# Redesigning an antibody Fv against a Microbulbifer GST C-terminal domain protein

The target is a Microbulbifer protein containing a glutathione S-transferase (GST) C-terminal domain. The site is a mostly helical surface that mixes aromatic and aliphatic side chains with polar ones. Every complex here is a model, and every binding outcome is a prediction drawn from it, not a measurement.

Target sequence: MQFLAEQKPDAHLAPPVGSLAHYRLLEWLNFLSAEVHQLFKPLFWDGPEDEKKQARDSLVRRFDYIEKHLNKDYLMGDEFSVADAYLYVLSRWLEAQQFDMSQWPKLQAYQERMAQRPSVKQALQEEEI

Starting Fv: VH: EVQLVESGGGVVQPGGSLRLSCVASGFIFLLFVINWVRQAPGKGLEWVAFVGPFGTEKYYAESVRGRFTISRDDSKNTVFLQMDSLRPEDTAIYYCAKESLLGGIGFGGGPMSHWGQGTLVTVSS VL: QSALTQPASVSGSPGQSITISCTGTTSDVGKLKYVSWYQQHPGKAPKAIIFDVSKRPSGISNRFSGSKFGNTASLTISGLQAEDEADYYCAAGTEDDNVLFGGGTKVTVL

Predicted structure:
């Protein structure tokens, strides 16, 4: 995880190594990967109903936390980072799993901002079908 | 442009070791499941292993479990396949493949949207 | 033995439609929810042509379509052309987080 900010080709995706912003980025990436991303597994694999319900309830709590911390345009503040690319993907999975997105109005506004970025549109087209 | 470039193939005797590398570019590497898939000469595709985002989930085909180790170095956009105790039946072209994030599920088992050109491993005495 | 069964070969004439089946034979592949299809020309790397049962990646001709009924996924190539002569593989994930490929189908254009 500590090596994410050392990538140079997309330097605007990560703050300098050793900065406070770099440590905050690593904290966000760890949260998104370890606590949010993993909760989608029962939903994607259509697991037992009780496991799916627990995962849905936990996802709501995790996105409530994210909602509280979306106080600016991006997760890290005024600048786009790799954490925003990750959160955007996870938030689209939330919609695909038919969550009521109206409970997170800051996240909805965030999704609109991300979708309008040319670099995000191009990257998603190269990923998408 | 998404690119995956494998290297490290070669000729090795049974029981030997090789380490394959797959260098990736053109996407946010840390977010994606990366697979190794092999193809023996004249045969079909066989999945070997994948490693999940951030390297925390690793899965292996039964035929290689205990002998092969997959890993990733996100600072270098590189996935490795350490192959130990090699056998003649491991002879194959080894492909590195990126799972589609939006068309997949981010846990493995999703579609492999981009593939490298492969690196040849030959295990013979 | 592969848990995904494909015919060894399928042939057709230019302009015709052909269908390649991919049948799950174990509970490990479940309901084939995330089936993908790959085309491979001789000496080339595989190329994804269908994923998520029926979705086409950008740049793939609409002559390729996918579907599923029960434990069988199907790839249909309409308007068969000479460049469609290749090997075709289905793939799916299992509940044990493994990936299975079908044995492959050689398509011949007559």

Numbering runs sequentially along each chain, without an antibody scheme. Binder residues are labelled heavy or light. Each round is built on and compared with the current lead, initially the starting Fv.

## Round 1: heavy L31Y/F54Y

Heavy L31Y/F54Y is expected to be a much weaker binder. At the start, heavy L31 in CDR-H1 rests against target A85 and Y86, and heavy F54 in CDR-H2 against target S33 and Y86. The variant cannot be placed reliably. Extra bulk and hydroxyl groups may fit poorly around target Y86, but neither tyrosine can be singled out.

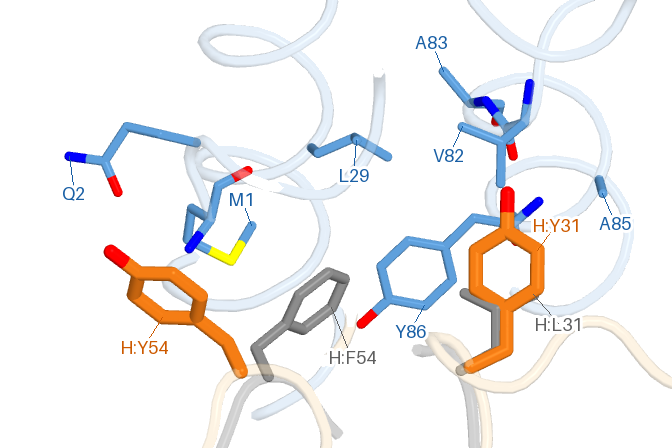
Heavy L31Y/F54Y laid onto the earlier pose near target L29, V82, A85 and Y86, with old side chains gray, new ones orange and target residues blue. Throughout, dashed lines are the polar contacts of just the one model drawn; the text counts only contacts that most of the models share.

## Round 2: heavy L31V/F32K

Heavy L31V/F32K scores below the starting design. Valine shortens the side chain that reaches target A85 and Y86, while lysine replaces a ring lying against target E127. A salt bridge there looks plausible on paper, but the model settles on no dependable pose, so the cause remains open.

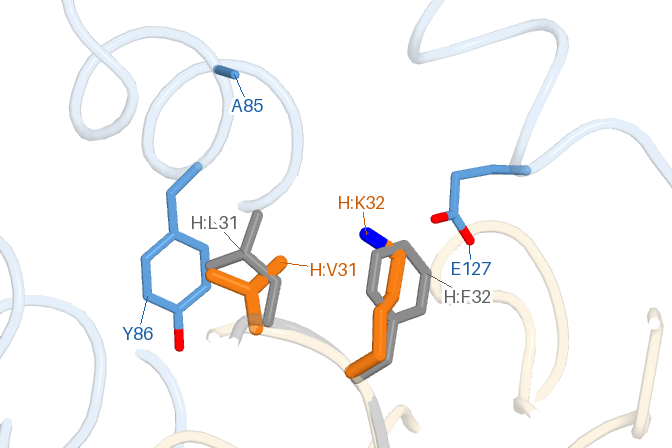
Heavy L31V/F32K with target A85, Y86 and E127.

## Round 3: heavy F54V/I105P, light E95R

Heavy F54V/I105P with light E95R is expected to help, and becomes the current lead. Heavy V54 keeps target S33 and trades target Y86 for L29. In CDR-H3, heavy 105 moves from target F44 to W45. Light 95 in CDR-L3 had no stable contact, but as arginine it lies along target W45 and hydrogen-bonds to its backbone.

Light K33 also gains a hydrogen bond to the target F44 backbone. Proline and arginine both make good partners for aromatic rings, which may contribute, though the three substitutions share the credit.

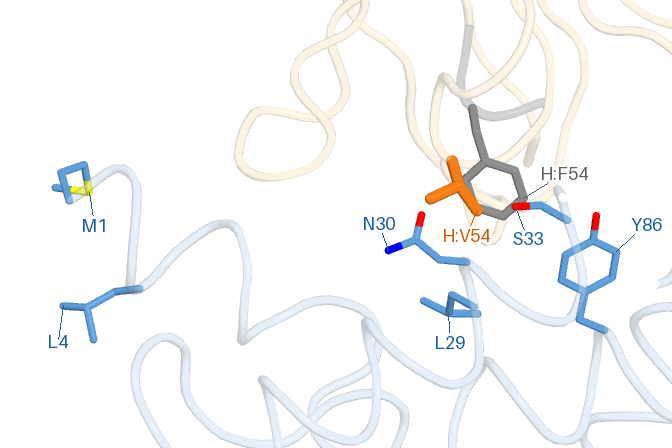
Heavy F54V with target L29, N30, S33 and Y86.

## Round 4: heavy F32H/G103L/G106I

Heavy F32H/G103L/G106I is predicted to be helpful and takes over as the current lead. Heavy H32 hydrogen-bonds to target E127, which phenylalanine only leaned against. Heavy 103, previously unengaged, now meets target E127 and I129. Heavy 106 exchanges a backbone hydrogen bond to target H37 for nonpolar contact with W45.

The pose shifts, bringing heavy V54 and T56 onto target N30 while heavy K98, S100 and L101 lose polar links to target E127. The added hydrophobic surface may outweigh those losses.

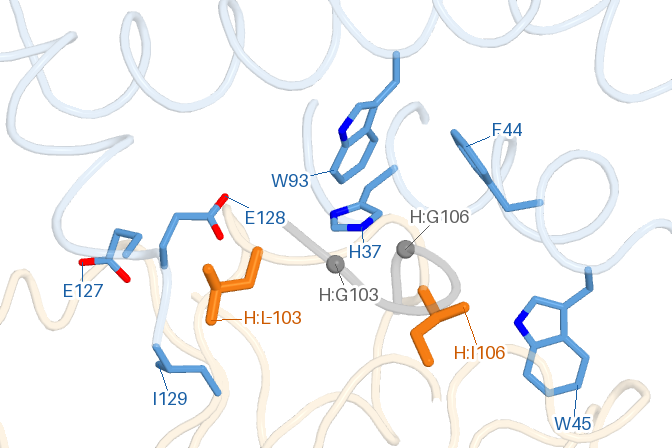
Heavy G103L/G106I with target H37, F44, W45, E127 and I129.

## Round 5: heavy L102A, light D97N

Heavy L102A with light D97N is expected to hurt. Heavy L102 sits against target Y86, V89 and E127, and alanine holds none of them steadily. Light 97 keeps target K41, with a hydrogen bond replacing the salt bridge. The pose moves and CDR-H2 lets go of target N30. Stripping out the leucine's hydrophobic contact seems the likelier problem.

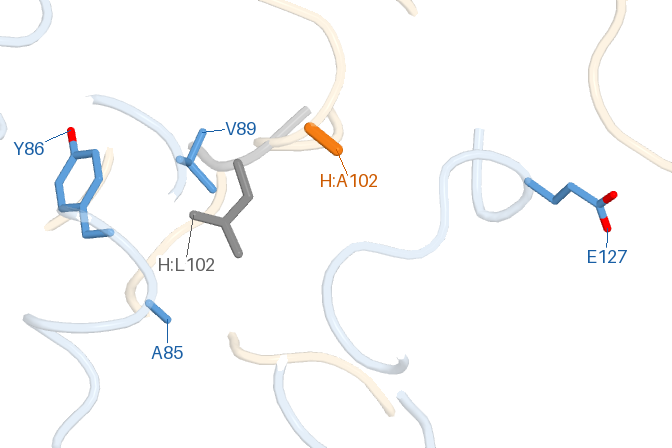
Heavy L102A with target A85, Y86, V89 and E127.

## Round 6: heavy P105R, light K33R

The pairing of heavy P105R and light K33R scores below the current lead. Heavy R105 preserves the proline's contacts with target F44 and W93 and its backbone hydrogen bond to target H37. Light R33, in CDR-L1, still bonds to the target F44 backbone.

These local contacts do not explain the drop. Elsewhere, heavy H32 loses target E127 and light T94 loses target K41, perhaps because the loop is less constrained without proline.

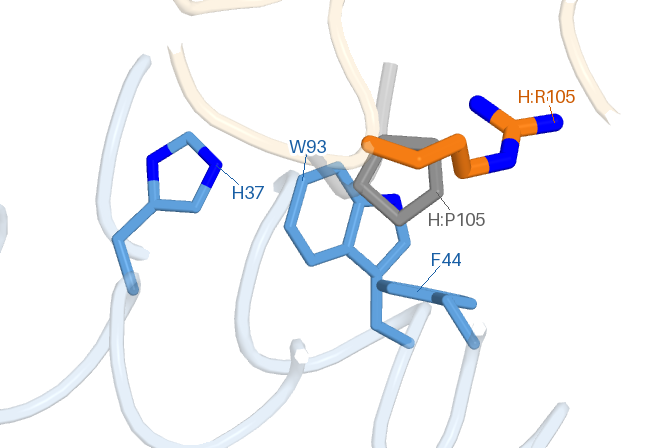
Heavy P105R with target H37, F44 and W93.

## Round 7: heavy T56V/L103V/F107G

Heavy T56V/L103V/F107G is expected to be a weaker binder. Without its hydroxyl, heavy 56 loses the hydrogen bond to target N30 and touches A34 instead. Heavy V103 falls short of target E127 and I129. Glycine at heavy 107 removes the ring spanning target S33, H37 and Q38. Each substitution gives something up, so any could contribute.

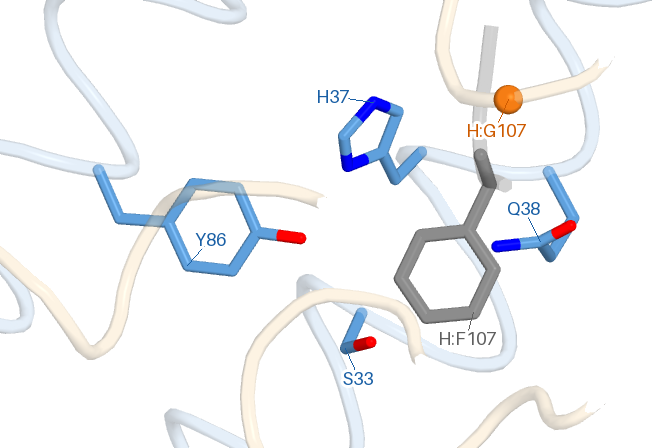
Heavy F107G with target S33, H37, Q38 and Y86.

## Round 8: heavy L30F, light P57D/S58G

Heavy L30F with light P57D/S58G is predicted to be harmful. Heavy F30 keeps target V82 but leaves L29 for A85 and Y86. In the shifted pose, heavy L31 loses target V82 and Y86, suggesting that the ring crowds out its neighbour.

In CDR-L2, light P57 and S58 both engaged target I129. Now light D57 only grazes target E128, an unpromising meeting of like charges, and the light G58 backbone bonds to that same glutamate.

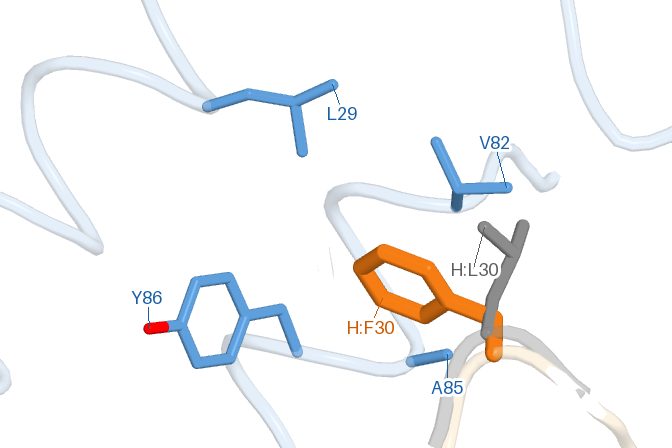
Heavy L30F with target L29, V82, A85 and Y86, the old binder laid onto the new pose.

## Round 9: heavy L103V, light Y34T

Heavy L103V plus light Y34T scores far below the current lead. Heavy V103 again loses target E127 and I129. Light Y34 contacts target F44 and W45 and hydrogen-bonds to the F44 backbone, whereas threonine retains only side-chain contact with F44. The pose shifts and CDR-H2 contacts fall away too. Reach probably matters at one or both positions.

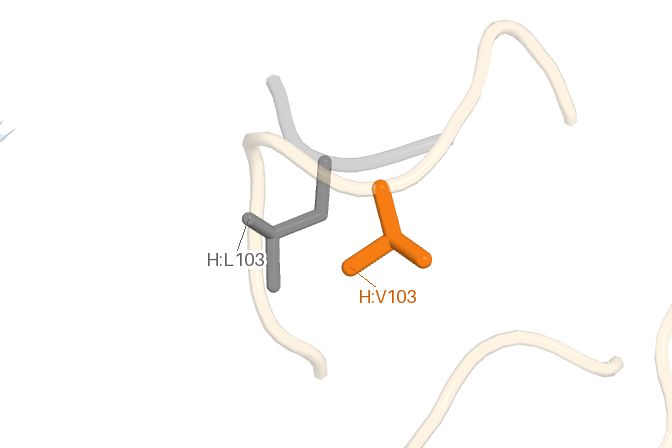
Heavy L103V, with the old binder laid onto the new pose and no target residue near enough to draw.

## Round 10: heavy F29Y/L31I, light P57A

Heavy F29Y/L31I with light P57A is expected to hurt. Heavy 29 has no lasting target contact as either residue. Heavy I31 keeps target Y86 but swaps V82 for A85, and light A57 loses target I129. The pose also moves. Every replacement of heavy L31 so far belongs to a lower-scoring variant, hinting that leucine's shape suits this patch, although none is tested alone.

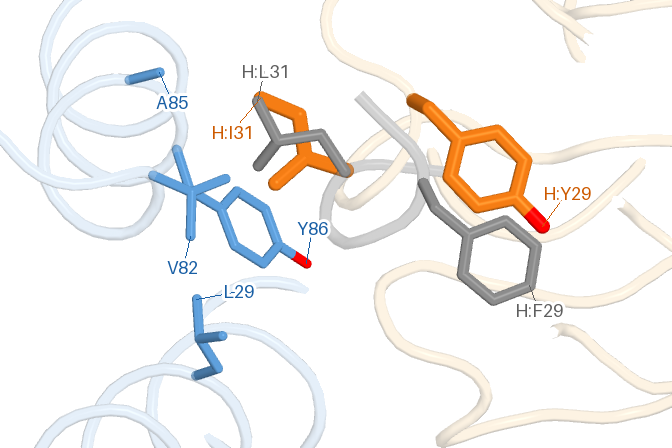
Heavy F29Y/L31I with target L29, V82, A85 and Y86.

## Round 11: light G93P

Light G93P is expected to make a stronger binder and is carried forward. Glycine at this CDR-L3 position only brushes target W45, while the proline ring settles against it, though light Y34 loses side-chain contact with target F44. As a lone substitution, it earns the credit. Proline probably adds nonpolar surface and may also stiffen the loop.

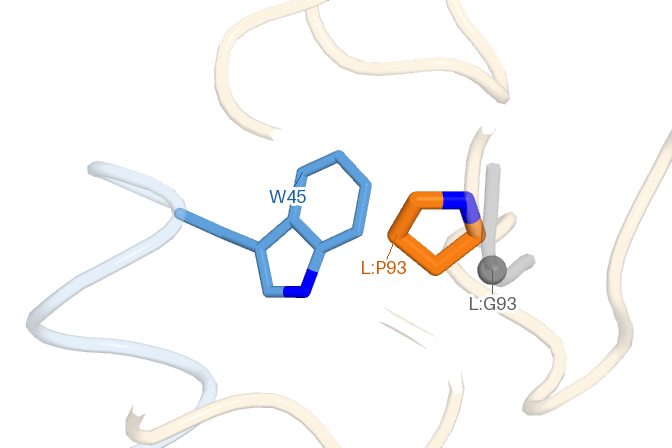
Light G93P with target W45.

## Round 12: heavy S100R

On its own, heavy S100R is predicted to be very harmful. The CDR-H3 serine's hydrogen bond to target E127 becomes a salt bridge, which sounds like an upgrade. However, the pose shifts: heavy L30 loses target V82, heavy H32 loses target E127, and heavy P53 loses target S33. Arginine seems too large to fit without displacing the binder.

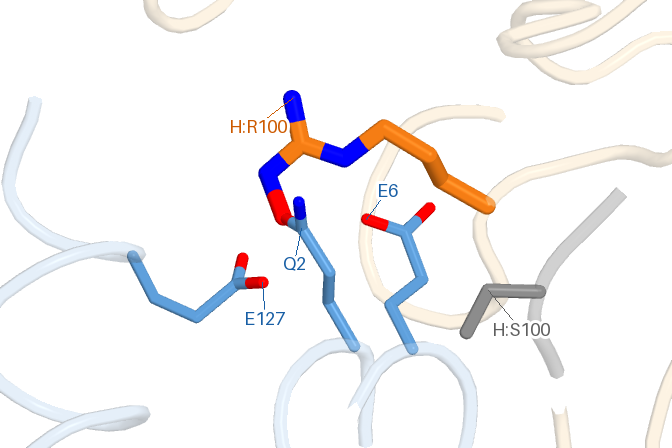
Heavy S100R with target Q2, E6 and E127.

## Round 13: heavy L101N/L102R, light V29M

Heavy L101N/L102R with light V29M scores below the current lead. Heavy N101 loses the leucine's contacts with target H37 and Y86. Heavy R102 forms a salt bridge to target E127 but abandons Y86 and V89. Light 29 loses its faint contact with target W45, and the pose shifts. A charge pair apparently cannot make up for the lost hydrophobic contacts.

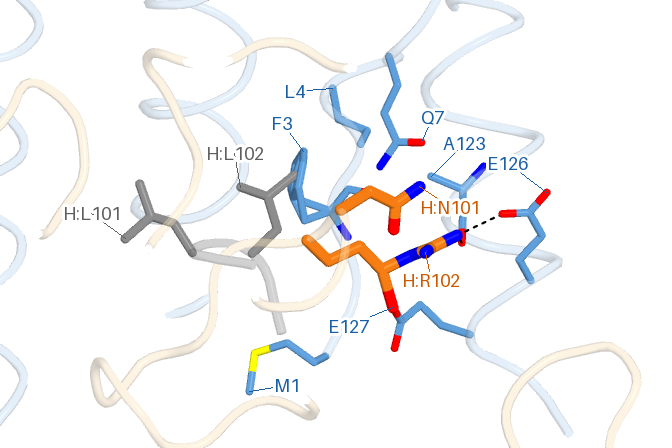
Heavy L101N/L102R with target M1, L4, A123, E126 and E127.

## Round 14: light K33P

Light K33P is predicted to be harmless but no improvement, so the current lead keeps lysine. The hydrogen bond to the target F44 backbone gives way to proline contact with target W45. The two interactions may be worth about the same.

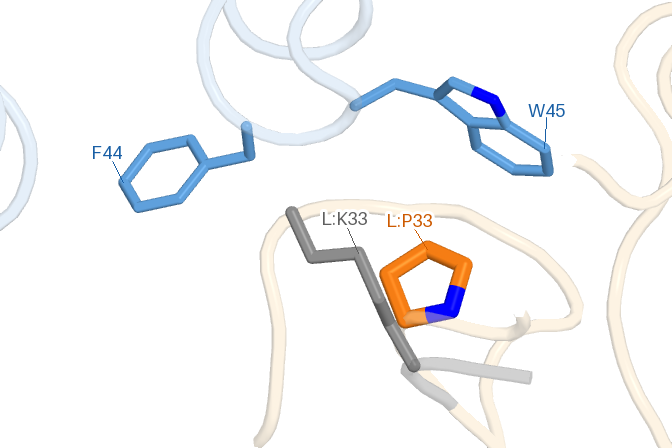
Light K33P with target F44 and W45.

## Round 15: heavy E57T, light D97N

Heavy E57T with light D97N scores above the current lead and replaces it. Heavy E57 in CDR-H2 touches target A34 and hydrogen-bonds to Q38, while threonine only skims both. Light N97 again turns the salt bridge to target K41 into a hydrogen bond, and heavy F107 gains target S33.

The contacts do not clearly explain the gain, though shedding acidic groups may lower the cost of desolvation. Since light D97N is tolerated here, heavy L102A looks more responsible for round 5.

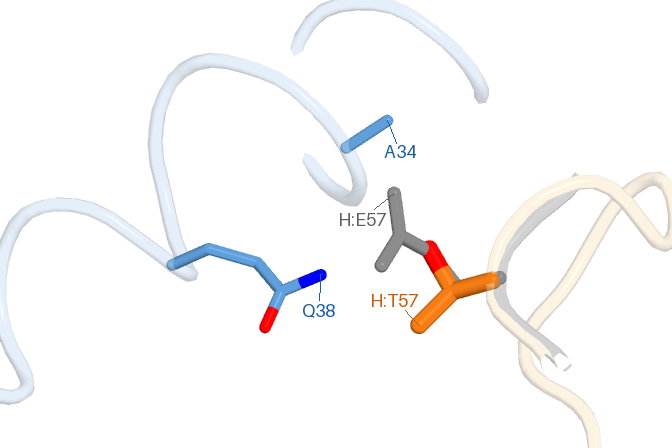
Heavy E57T with target A34 and Q38.

## Round 16: heavy V54F/P105I, light P93G

Heavy V54F/P105I with light P93G, which restores three starting residues, is expected to be a far weaker binder. Heavy F54 leaves target L26 and N30 for S33 and Y86. Heavy I105 loses target F44 and the backbone hydrogen bond to target H37. Light 93 touches target W45 only faintly in both models.

The pose shifts, breaking the bond between heavy T56 and target N30. The valine and prolines appear to support the current lead's placement as a group.

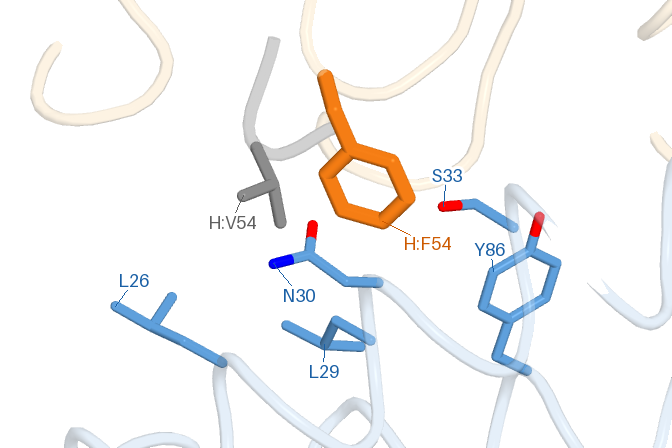
Heavy V54F with target L26, L29, N30, S33 and Y86.

## The resulting design

The round 15 design is the best overall. It carries heavy F32H/F54V/E57T/G103L/I105P/G106I and light G93P/E95R/D97N, has a confidently modelled interface, and is expected to be a much stronger binder than the start.

Final Fv: VH: EVQLVESGGGVVQPGGSLRLSCVASGFIFLLHVINWVRQAPGKGLEWVAFVGPVGTTKYYAESVRGRFTISRDDSKNTVFLQMDSLRPEDTAIYYCAKESLLLGPIFGGGPMSHWGQGTLVTVSS VL: QSALTQPASVSGSPGQSITISCTGTTSDVGKLKYVSWYQQHPGKAPKAIIFDVSKRPSGISNRFSGSKFGNTASLTISGLQAEDEADYYCAAPTRDNNVLFGGGTKVTVL

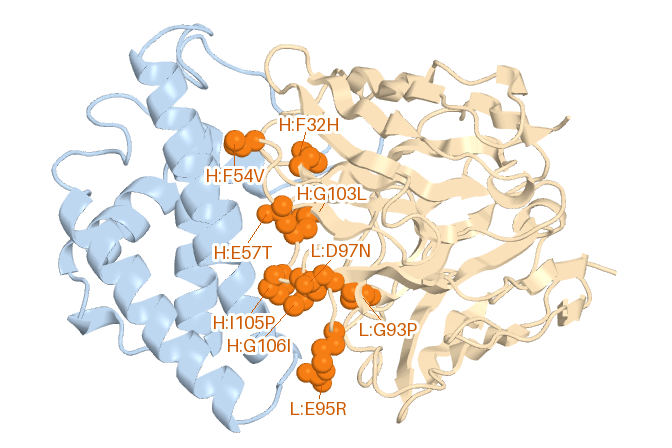
The final complex, with the target pale blue, the binder pale orange and side chains that differ from the start as orange spheres.

## What this target wants from a binder

The predictions favor aliphatic side chains over target L29, V82, Y86 and V89, supplied by leucines at heavy 30, 31, 101 and 102. Beside them, compact heavy V54 fits target L26, L29 and N30, and the heavy T56 hydroxyl bonds to N30. Target H37 takes backbone hydrogen bonds from heavy G104 and P105, plus contact from the heavy F107 ring.

Around target F44, W45 and W93, the models favor proline at heavy 105 and light 93, isoleucine at heavy 106, arginine at light 95 and tyrosine at light 34. Target K41 is served by hydrogen bonds from light T94, R95 and N97, with no salt bridge needed.

The predictions argue against bulky rings at heavy 30, 31 and 54, and against shrinking heavy 102, 103, 107 or light 34, although this evidence comes from combined substitutions. The clearest warning concerns target E127: arginine at heavy 100 gains a salt bridge there but disturbs the wider modelled interface.